Antibody Fv variants against the RecR Toprim domain

The binder covers a surface made of a helix, the loop that follows it and the neighbouring strands on the Toprim domain of recombination protein RecR from Flavobacterium johnsoniae. All structures and binding effects described here are computed predictions, not laboratory measurements.

Target sequence: QTICVVEDIRDVMAIENTGQYKGIYHVLGGKISPIEGVGPSQLNISSLVEKVKSGKVVEIIFALSSTMEGDTTNFYIYKQIAESEIIISTIARGIS

Starting design: VH: EVQLVQSGAEVKKPGSSVKVSCKASGYTFTSYFMSWVRQAPGQGLEWMGVFSPKSGVTNYAQKFQGRVTITADESTSTAYMELSSLRSEDTAVYYCARRLRGSYFVLAYWGQGTLVTVSS VL: NFMLTQPHSVSESPGKTVTISCTRSSGNIGIGFVQWYQQRPGSAPTTVIYEDSKRPSGVPDRFSGSIDSSSNSASLTISGLKTEDEADYYCQSFRIRGSAYVFGGGTKLTVL

The two are predicted to dock like this:
């Protein structure tokens, strides 16, 4: 019912190591990057949006990198799901 | 209809703490973030932090980290903001605020404000 | 992390048009949307524009919002000024990372 959205499987391991999250993950497979030529269609964004629109998701936690590309990816997803009545939060990534 | 009703004005001494309440009605309390925003006399709006009733996650503005605690009581649909180690510059009107349904970007519903005066 | 800069005050005559600017210091103004709030003395803020250019129900169409990526800024435009428009106006953007609300310094609008 809560989905943590991450760039790749390594992020899943990092968040699991904190012991603070017990839900499921959605792995995007990257981030939107004009320099690398990666657009939204090359990422697992549409399947995330479909999960949200199904009505079974009550919360999304964004755990993308704190870069311009991560912010762009977050914003794109945020806009795609903004009509849904779900809770959106962010957790710190890059634990140090 | 969404309503946010805050506790009354308070006068506090420096070094003490204040806890402002915000009772929500007209919506499912756990479905929305609750933010706190303050405004010193003659000054602009300053976001203090947010609490997710669903996940329990808080995010505090750096300026208030270590002095602010935002909590909630689901059974009474009431959010609380506690500010400790008060100084005269903490004199302000404190607002609770909730986002618009269908948009996460805008604080659409505001409480009436609670004046906290810090003076000796 | 970024700041939003607004002019301290603006003034214009009834019936005329005023534009209030909101400039973002770093990053892209187009990320995180821009909201505009009106605040009359003694009252809580109310939304006049959200998500760059949308009007809530009950806000007259003489209020409009826009984004200019070349100047990294947003604008609130109020046409057909009325004396009741005299208020403070704040822009606000949403910092996606950290789910934070960032406010501009506010602009006092005087209708002469």
């Amino acid at each position: 019912q809560t989905i943590c959205v991450v760039e790749d499987i390594r992020d899943v391991m990092a968040i699991e190591n904190t012991g603070q999250y017990k839900g499921i993950y959605h792995v995007l497979g990257g981030k939107i990057s004009p320099i690398e030529g990666v657009g939204p269609s090359q990422l697992n964004i549409s399947s995330l949006v479909e999960k949200v629109k199904s009505g079974k998701v009550v919360e999304i936690i964004f755990a993308l990198s704190s870069t311009m590309e991560g912010d762009t990816t977050n914003f794109y997803i945020y806009k795609q799901i903004a009509e849904s009545e779900i809770i959106i939060s962010t957790i710190a990534r890059g634990i140090s | 209809e969404v309503q946010l009703v805050q506790s009354g004005a308070e006068v506090k001494k420096p070094g003490s703490s204040v806890k402002v309440s915000c009772k929500a009605s007209g919506y499912t309390f756990t479905s929305y973030f609750m933010s706190w925003v303050r405004q010193a006399p003659g000054q602009g709006l300053e976001w203090m932090g947010v609490f997710s009733p669903k996940s329990g996650v808080t995010n505090y503005a750096q300026k208030f980290q270590g002095r602010v605690t935002i909590t909630a009581d689901e059974s009474t649909s009431t959010a609380y903001m506690e500010l400790s180690s008060l100084r005269s510059e903490d004199t302000a009107v404190y607002y609770c605020a909730r986002r618009l349904r269908g948009s996460y970007f805008v604080l659409a519903y505001w409480g009436q404000g609670t004046l906290v005066t810090v003076s000796s | 992390n970024f700041m939003l800069t607004q002019p301290h005050s603006v003034s214009e005559s009834p019936g005329k048009t005023v534009t209030i600017s909101c400039t973002r210091s770093s990053g892209n103004i187009g990320i995180g949307f821009v909201q505009w709030y009106q605040q009359r003395p003694g009252s809580a803020p109310t939304t006049v524009i959200y998500e760059d250019s949308k009007r809530p129900s009950g806000v007259p169409d003489r209020f409009s919002g826009s984004i200019d990526s070349s100047s990294n800024s947003a604008s609130l435009t109020i046409s057909g000024l009325k004396t009741e428009d005299e208020a403070d106006y704040y822009c606000q953007s949403f910092r996606i990372r950290g789910s934070a609300y960032v406010f501009g310094g506010g602009t006092k609008l005087t209708v002469l």

The binder is an antibody Fv whose heavy and light chain residues are marked HC and LC; residues without a chain label belong to the target. Numbering is sequential along each chain. Each variant is made from, and compared with, the working design, meaning the best one so far.

1. Q: HC F33, in CDR-H1, rests against target I87. Which way does binding move with F to W at position 33? A: Neither way, by prediction, so the working design stays. The tryptophan touches I88 instead of I87, and the larger ring seems to trade one hydrophobic contact for another of similar worth.

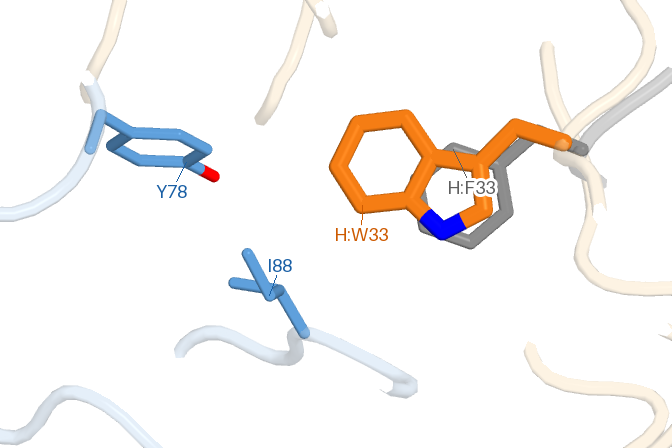
F to W at HC position 33, with the old binder laid onto the new pose, the old side chain gray, the new one orange, and target Y78 and I88 blue. Only one of the repeated predictions is pictured each time, with dashes for its possible hydrogen bonds; only those that persist from model to model count as bonds in the text.

2. Q: HC F105, in CDR-H3, lies against F75 and Y78 on the target helix. Is there any benefit from F to L at position 105? A: None; it is a predicted liability and is set aside. The variant cannot be placed reliably on the target. Leucine is still hydrophobic, but it probably fits these aromatic neighbours less well than a flat ring does.

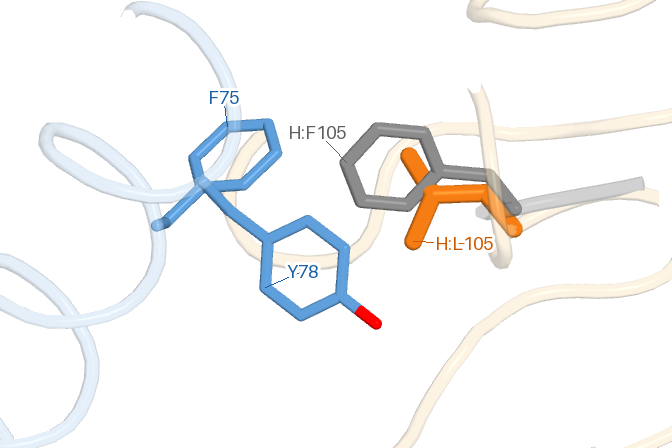
F to L at HC position 105, laid onto the earlier pose beside target F75 and Y78.

3. Q: HC S31, in CDR-H1, has no consistent contact with the target. Is S to N at position 31 tolerated without loss of affinity? A: Yes, predicted affinity is about the same, and serine stays. Asparagine only grazes E85, which suggests a position too peripheral to matter much.

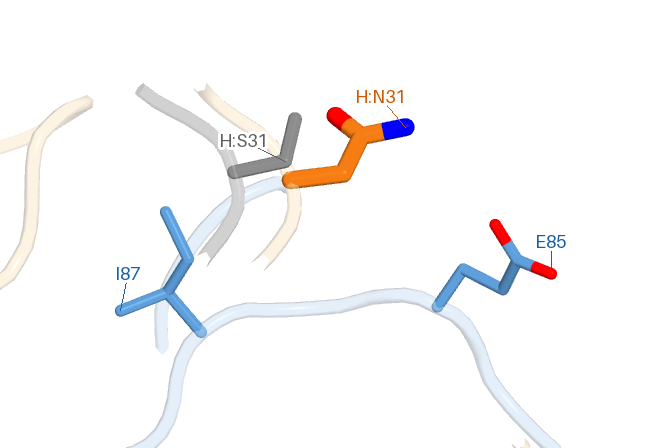
S to N at HC position 31, with target E85 and I87.

4. Q: LC R97, in CDR-L3, touches target S66. Does R to G at position 97 make a poorer binder than the working design? A: Yes, a poorer one is predicted, and arginine stays. No dependable bound arrangement emerges. Glycine removes the side chain and loosens the backbone, and either could be responsible.

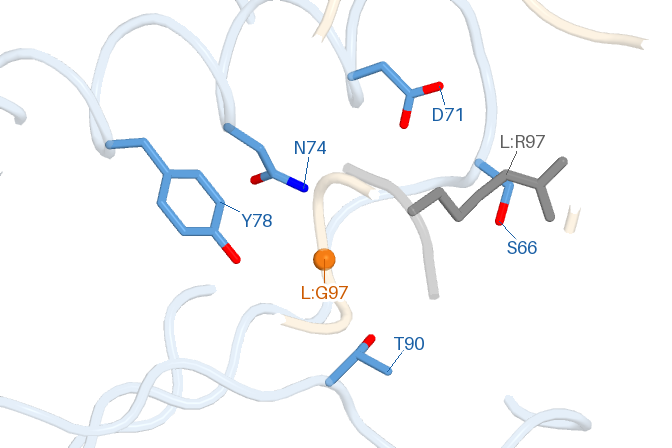
R to G at LC position 97, with target S66, D71 and N74.

5. Q: With LC R97 still against S66, in which direction does R to A at position 97 take binding? A: Downward: predicted binding deteriorates, and the variant is dropped. Its placement is again uncertain. Alanine lacks glycine's flexibility, so the missing arginine side chain is the likelier cause of both results.

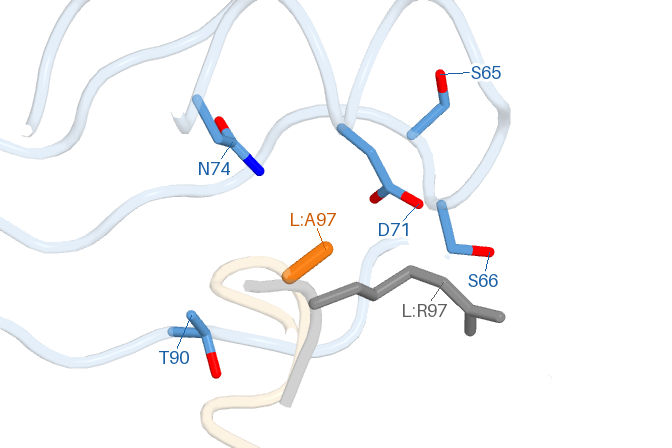
R to A at LC position 97, with target S66, D71 and N74.

6. Q: HC Y104, in CDR-H3, nestles among Y78, A82 and I88 and hydrogen bonds to the backbone of S84 and I86. Does Y to F at position 104 bring any benefit? A: No, it is modelled as a liability, so tyrosine remains. The complex has no trustworthy geometry. Only the hydroxyl is removed, suggesting that its bonds to the target loop help anchor CDR-H3.

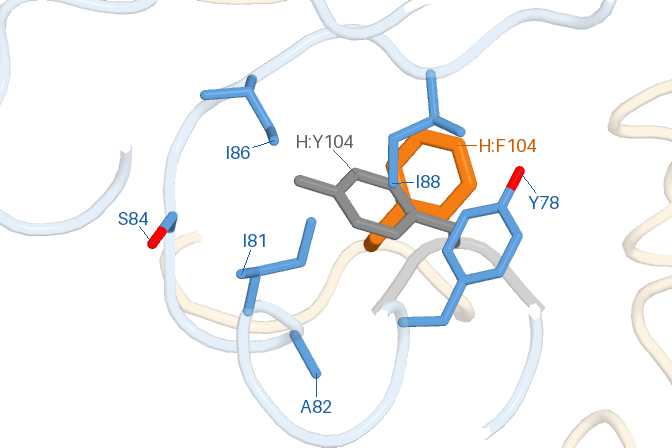
Y to F at HC position 104, with target Y78, A82, S84, I86 and I88.

7. Q: LC F33, in CDR-L1, sits against F75 and K79. Is affinity preserved with F to Y at position 33? A: Yes, and predicted affinity even improves, making this the working design. Tyrosine touches the same residues, so the contacts do not explain the gain. Its hydroxyl may suit the polar surroundings of K79.

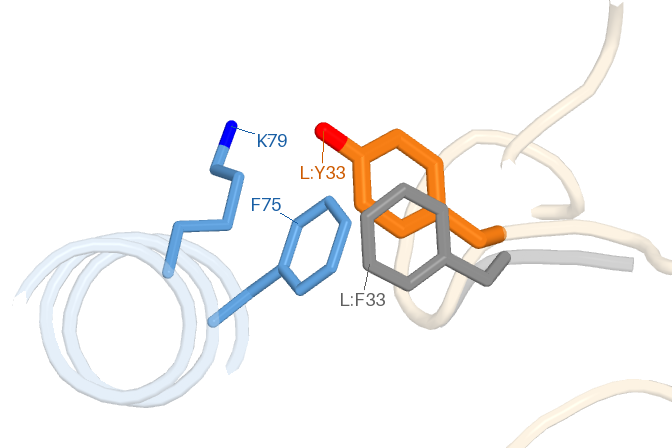
F to Y at LC position 33, with target F75 and K79.

8. Q: LC F94, in CDR-L3, leans on Y78. Is the variant with F to T at position 94 a poorer binder? A: Yes, far poorer by prediction, and it is discarded. No clear binding mode is found. Small, polar threonine probably cannot cover Y78 as the ring does.

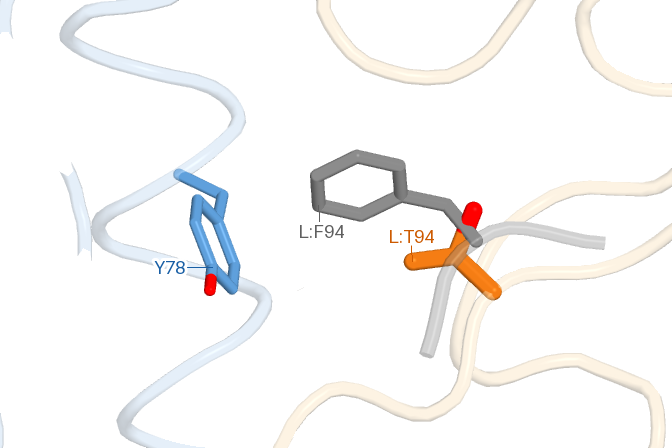
F to T at LC position 94, with target Y78.

9. Q: With LC Y33 in place, HC F105 touches K79 as well as F75 and Y78. Which way does F to L at position 105 move binding in this setting? A: Sharply downward in the prediction, so phenylalanine stays. The variant's position on the target is unresolved. Leucine falls short in both backgrounds, strengthening the case for an aromatic ring here.

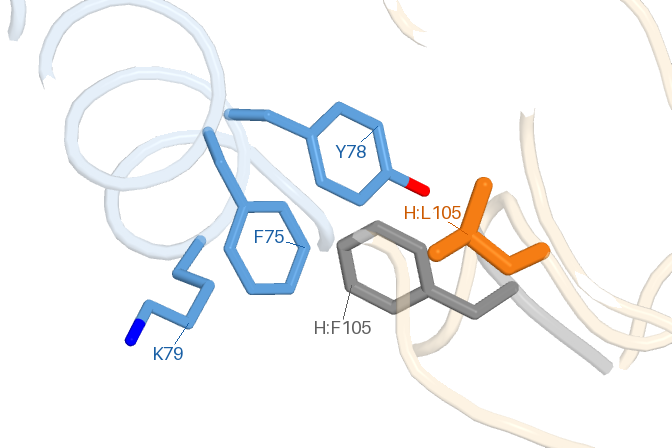
F to L at HC position 105, with target F75, Y78 and K79.

10. Q: HC R99, in CDR-H3, forms a salt bridge with E85. Is anything gained from R to Y at position 99? A: Nothing; it is a large predicted liability and is not kept. New contacts cannot be assigned with confidence. Tyrosine has no positive charge to pair with E85, and its rigid ring may fit poorly beside the target loop.

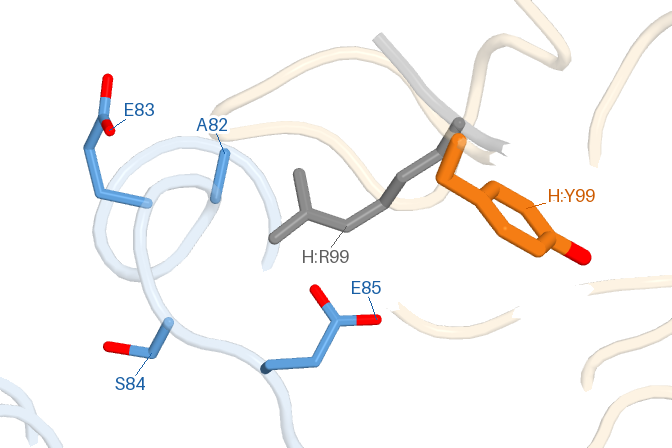
R to Y at HC position 99, laid onto the earlier pose beside target A82, E83, S84 and E85.

11. Q: LC R97 now touches S66 and D71, with a hydrogen bond to the S66 backbone and a salt bridge to D71. Is R to E at position 97 tolerated? A: No, much of the predicted affinity is lost, and arginine is retained. The model settles on no reliable complex. Reversing the charge likely turns attraction to D71 into repulsion.

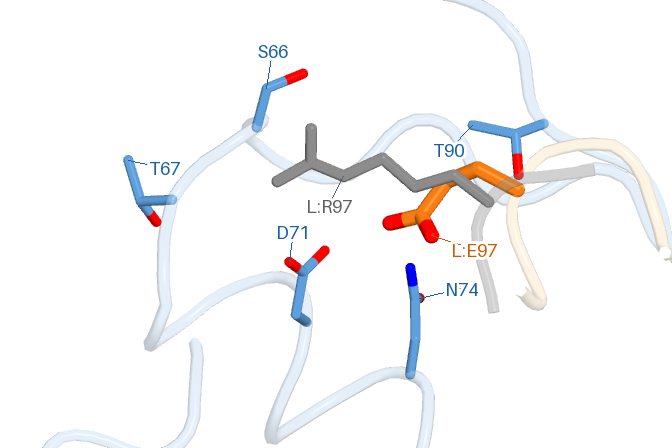
R to E at LC position 97, laid onto the earlier pose beside target S66, T67 and D71.

12. Q: HC S31 now just brushes E85. Does S to Y at position 31 give a poorer binder? A: No, an equivalent one is predicted, and the working design is unchanged. Tyrosine also only skims E85. As with asparagine, the side chain seems to lie too far out to contribute.

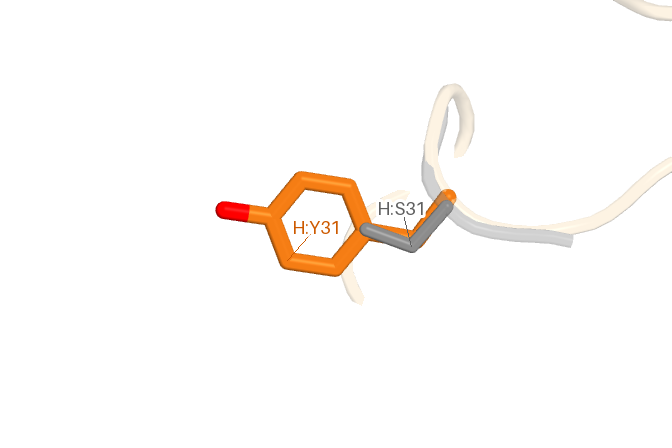
S to Y at HC position 31, with no target residue close enough to be drawn.

13. Q: LC G32, in CDR-L1, makes glancing contact with F75. Where does G to W at position 32 take binding? A: Steeply downward, as computed, so glycine stays. How the variant would dock is unclear. There is probably no room for tryptophan between LC I31 and LC Y33, or the loop may need glycine's backbone freedom.

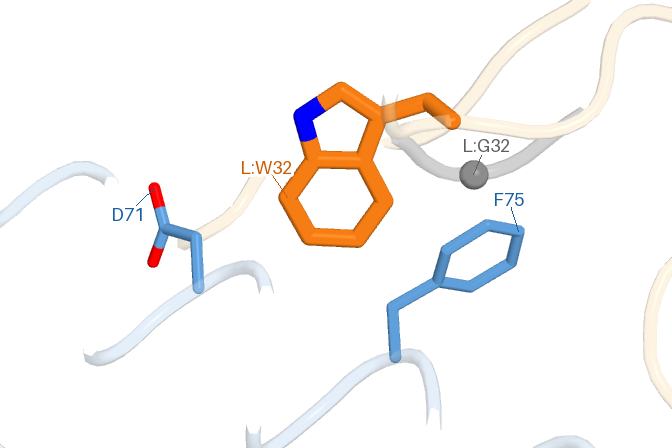
G to W at LC position 32, laid onto the earlier pose beside target D71 and F75.

14. Q: LC I31, in CDR-L1, meets D71 and F75. Does binding benefit from I to V at position 31? A: No, it is expected to suffer, and isoleucine is kept. Valine holds F75 but loses D71. Elsewhere HC F33 reaches I88, HC K54 reaches V58 and HC S55 hydrogen bonds to E59, yet these additions apparently do not make up for the shorter side chain.

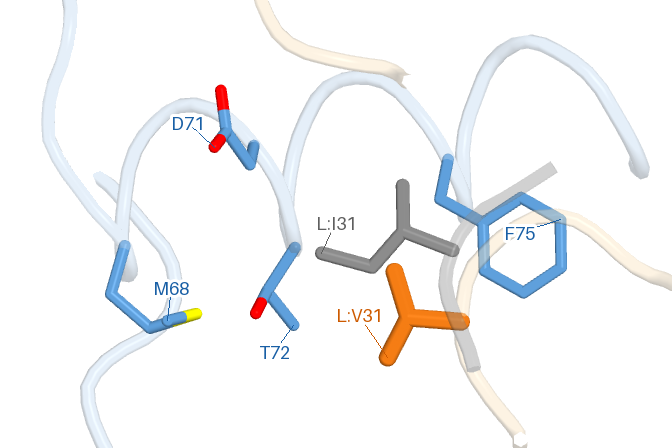
I to V at LC position 31, with target M68, D71, T72 and F75.

15. Q: LC I96, in CDR-L3, lies along N74, F75 and Y78, and its backbone hydrogen bonds to Y78. Is I to F at position 96 tolerated without loss of affinity? A: Yes, and modelled affinity rises, so this becomes the working design. Phenylalanine touches the same residues plus D71, though without the hydrogen bond. HC V50 gains contact with I87 and HC N59 with S89, while HC F105 loses K79 and LC R97 gives up its packing against S66 and its salt bridge to D71. Broader coverage of the helix plausibly outweighs those losses.

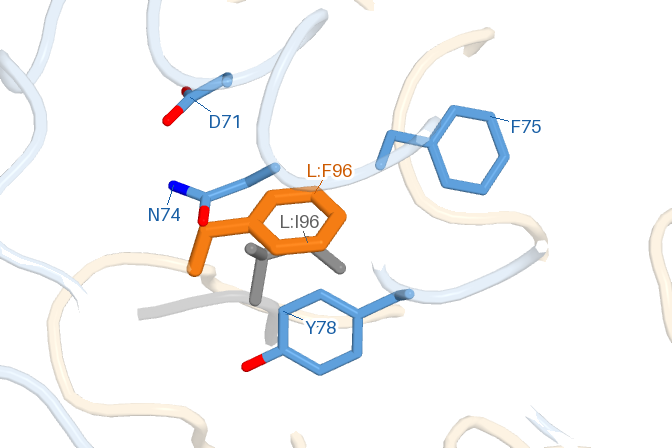
I to F at LC position 96, with target D71, N74, F75 and Y78.

16. Q: LC F96 spans D71, N74, F75 and Y78. Is the binder poorer with F to Y at position 96? A: Yes, it is predicted to be much poorer, and phenylalanine remains. Tyrosine loses D71, and its backbone forms a hydrogen bond to T90. LC R97 regains S66, while HC N59 loses S89. These shifts hardly explain so large a drop; the hydroxyl may be costly to bury against the helix.

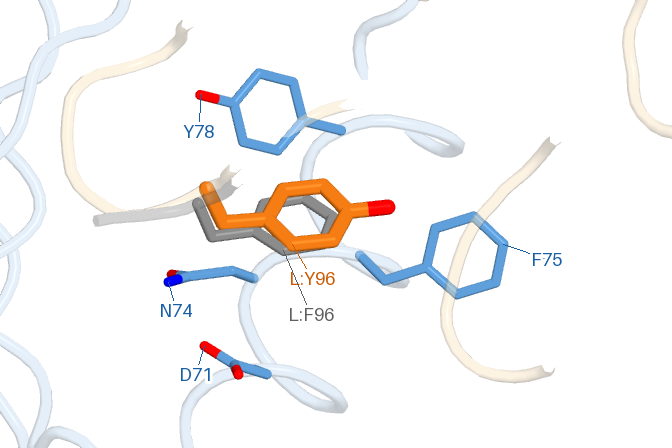
F to Y at LC position 96, with target D71, N74, F75 and Y78.

17. Q: HC V57, in CDR-H2, touches E59 and I87 on the target strands. In which direction does binding go with V to W at position 57? A: Downward, by prediction, so valine stays. Tryptophan keeps only I87. HC V50 and HC S52 lose I87 and HC S55 loses V58, although LC I31 gains T72. The bulky ring probably props CDR-H2 away from the strands.

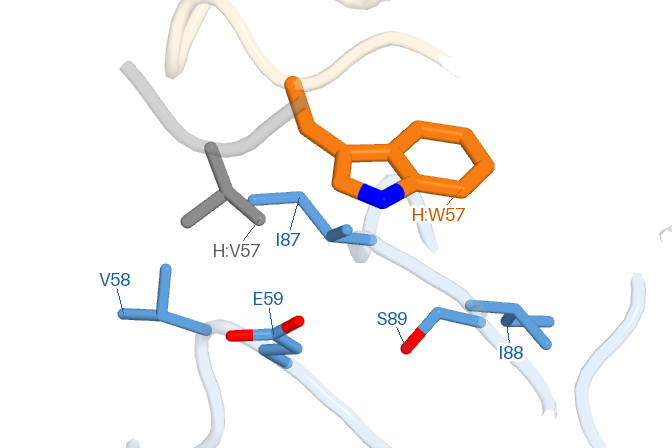
V to W at HC position 57, with target V58, E59 and I87.

18. Q: HC F33 now rests against E85 and I87, and its backbone hydrogen bonds to E85. Is there any benefit from F to A at position 33? A: Yes, a predicted benefit, and the substitution joins the working design. Alanine keeps the backbone bond and sheds the side-chain contacts, so no new contact explains the gain. Since tryptophan earlier made no difference, a ring here may cost more in crowding than it returns in packing.

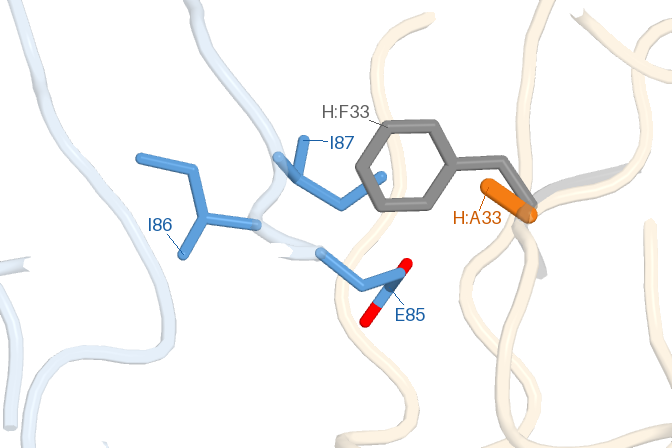
F to A at HC position 33, with target E85, I86 and I87.

The best design overall carries F to Y at LC position 33, I to F at LC position 96 and F to A at HC position 33. It is predicted to bind far better than the starting design, and its interface is modelled with confidence.

Final design: VH: EVQLVQSGAEVKKPGSSVKVSCKASGYTFTSYAMSWVRQAPGQGLEWMGVFSPKSGVTNYAQKFQGRVTITADESTSTAYMELSSLRSEDTAVYYCARRLRGSYFVLAYWGQGTLVTVSS VL: NFMLTQPHSVSESPGKTVTISCTRSSGNIGIGYVQWYQQRPGSAPTTVIYEDSKRPSGVPDRFSGSIDSSSNSASLTISGLKTEDEADYYCQSFRFRGSAYVFGGGTKLTVL

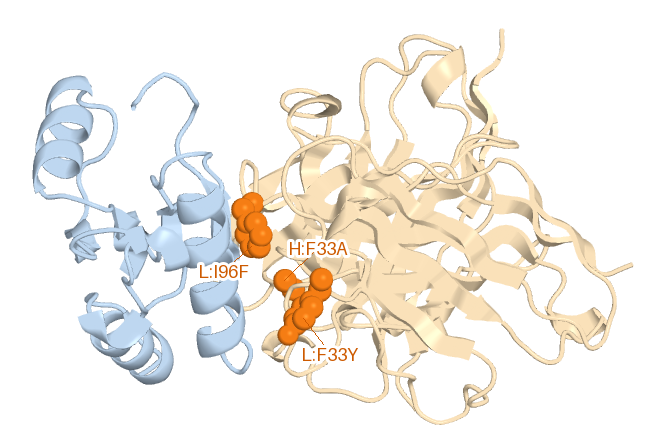
The whole final complex, with the target pale blue, the binder pale orange and the side chains that differ from the start as orange spheres.

What does this target want from a binder? The predictions favor aromatic side chains around F75 and Y78 on its helix: phenylalanine at HC 105, LC 94 and LC 96, and tyrosine at LC 33, with isoleucine at LC 31 reaching D71. Along the target loop they favor hydrogen bonds to the backbone, from HC Y104 to S84 and I86 and from HC R99 to A82 and S84. Near I87 they favor compact residues, alanine at HC 33 and valine at HC 57. HC 31 appears indifferent to the substitutions tried.

The predictions disfavor replacing the helix-facing rings with smaller side chains, or putting tryptophan at LC 32 or HC 57. They also disfavor removing arginine from HC 99 or LC 97, although LC R97 is varied only before LC F96 arrives and makes no steady contact in the final complex. Hydroxyls need judging site by site: tyrosine is predicted to bind better than phenylalanine at HC 104 and LC 33, and far worse at LC 96.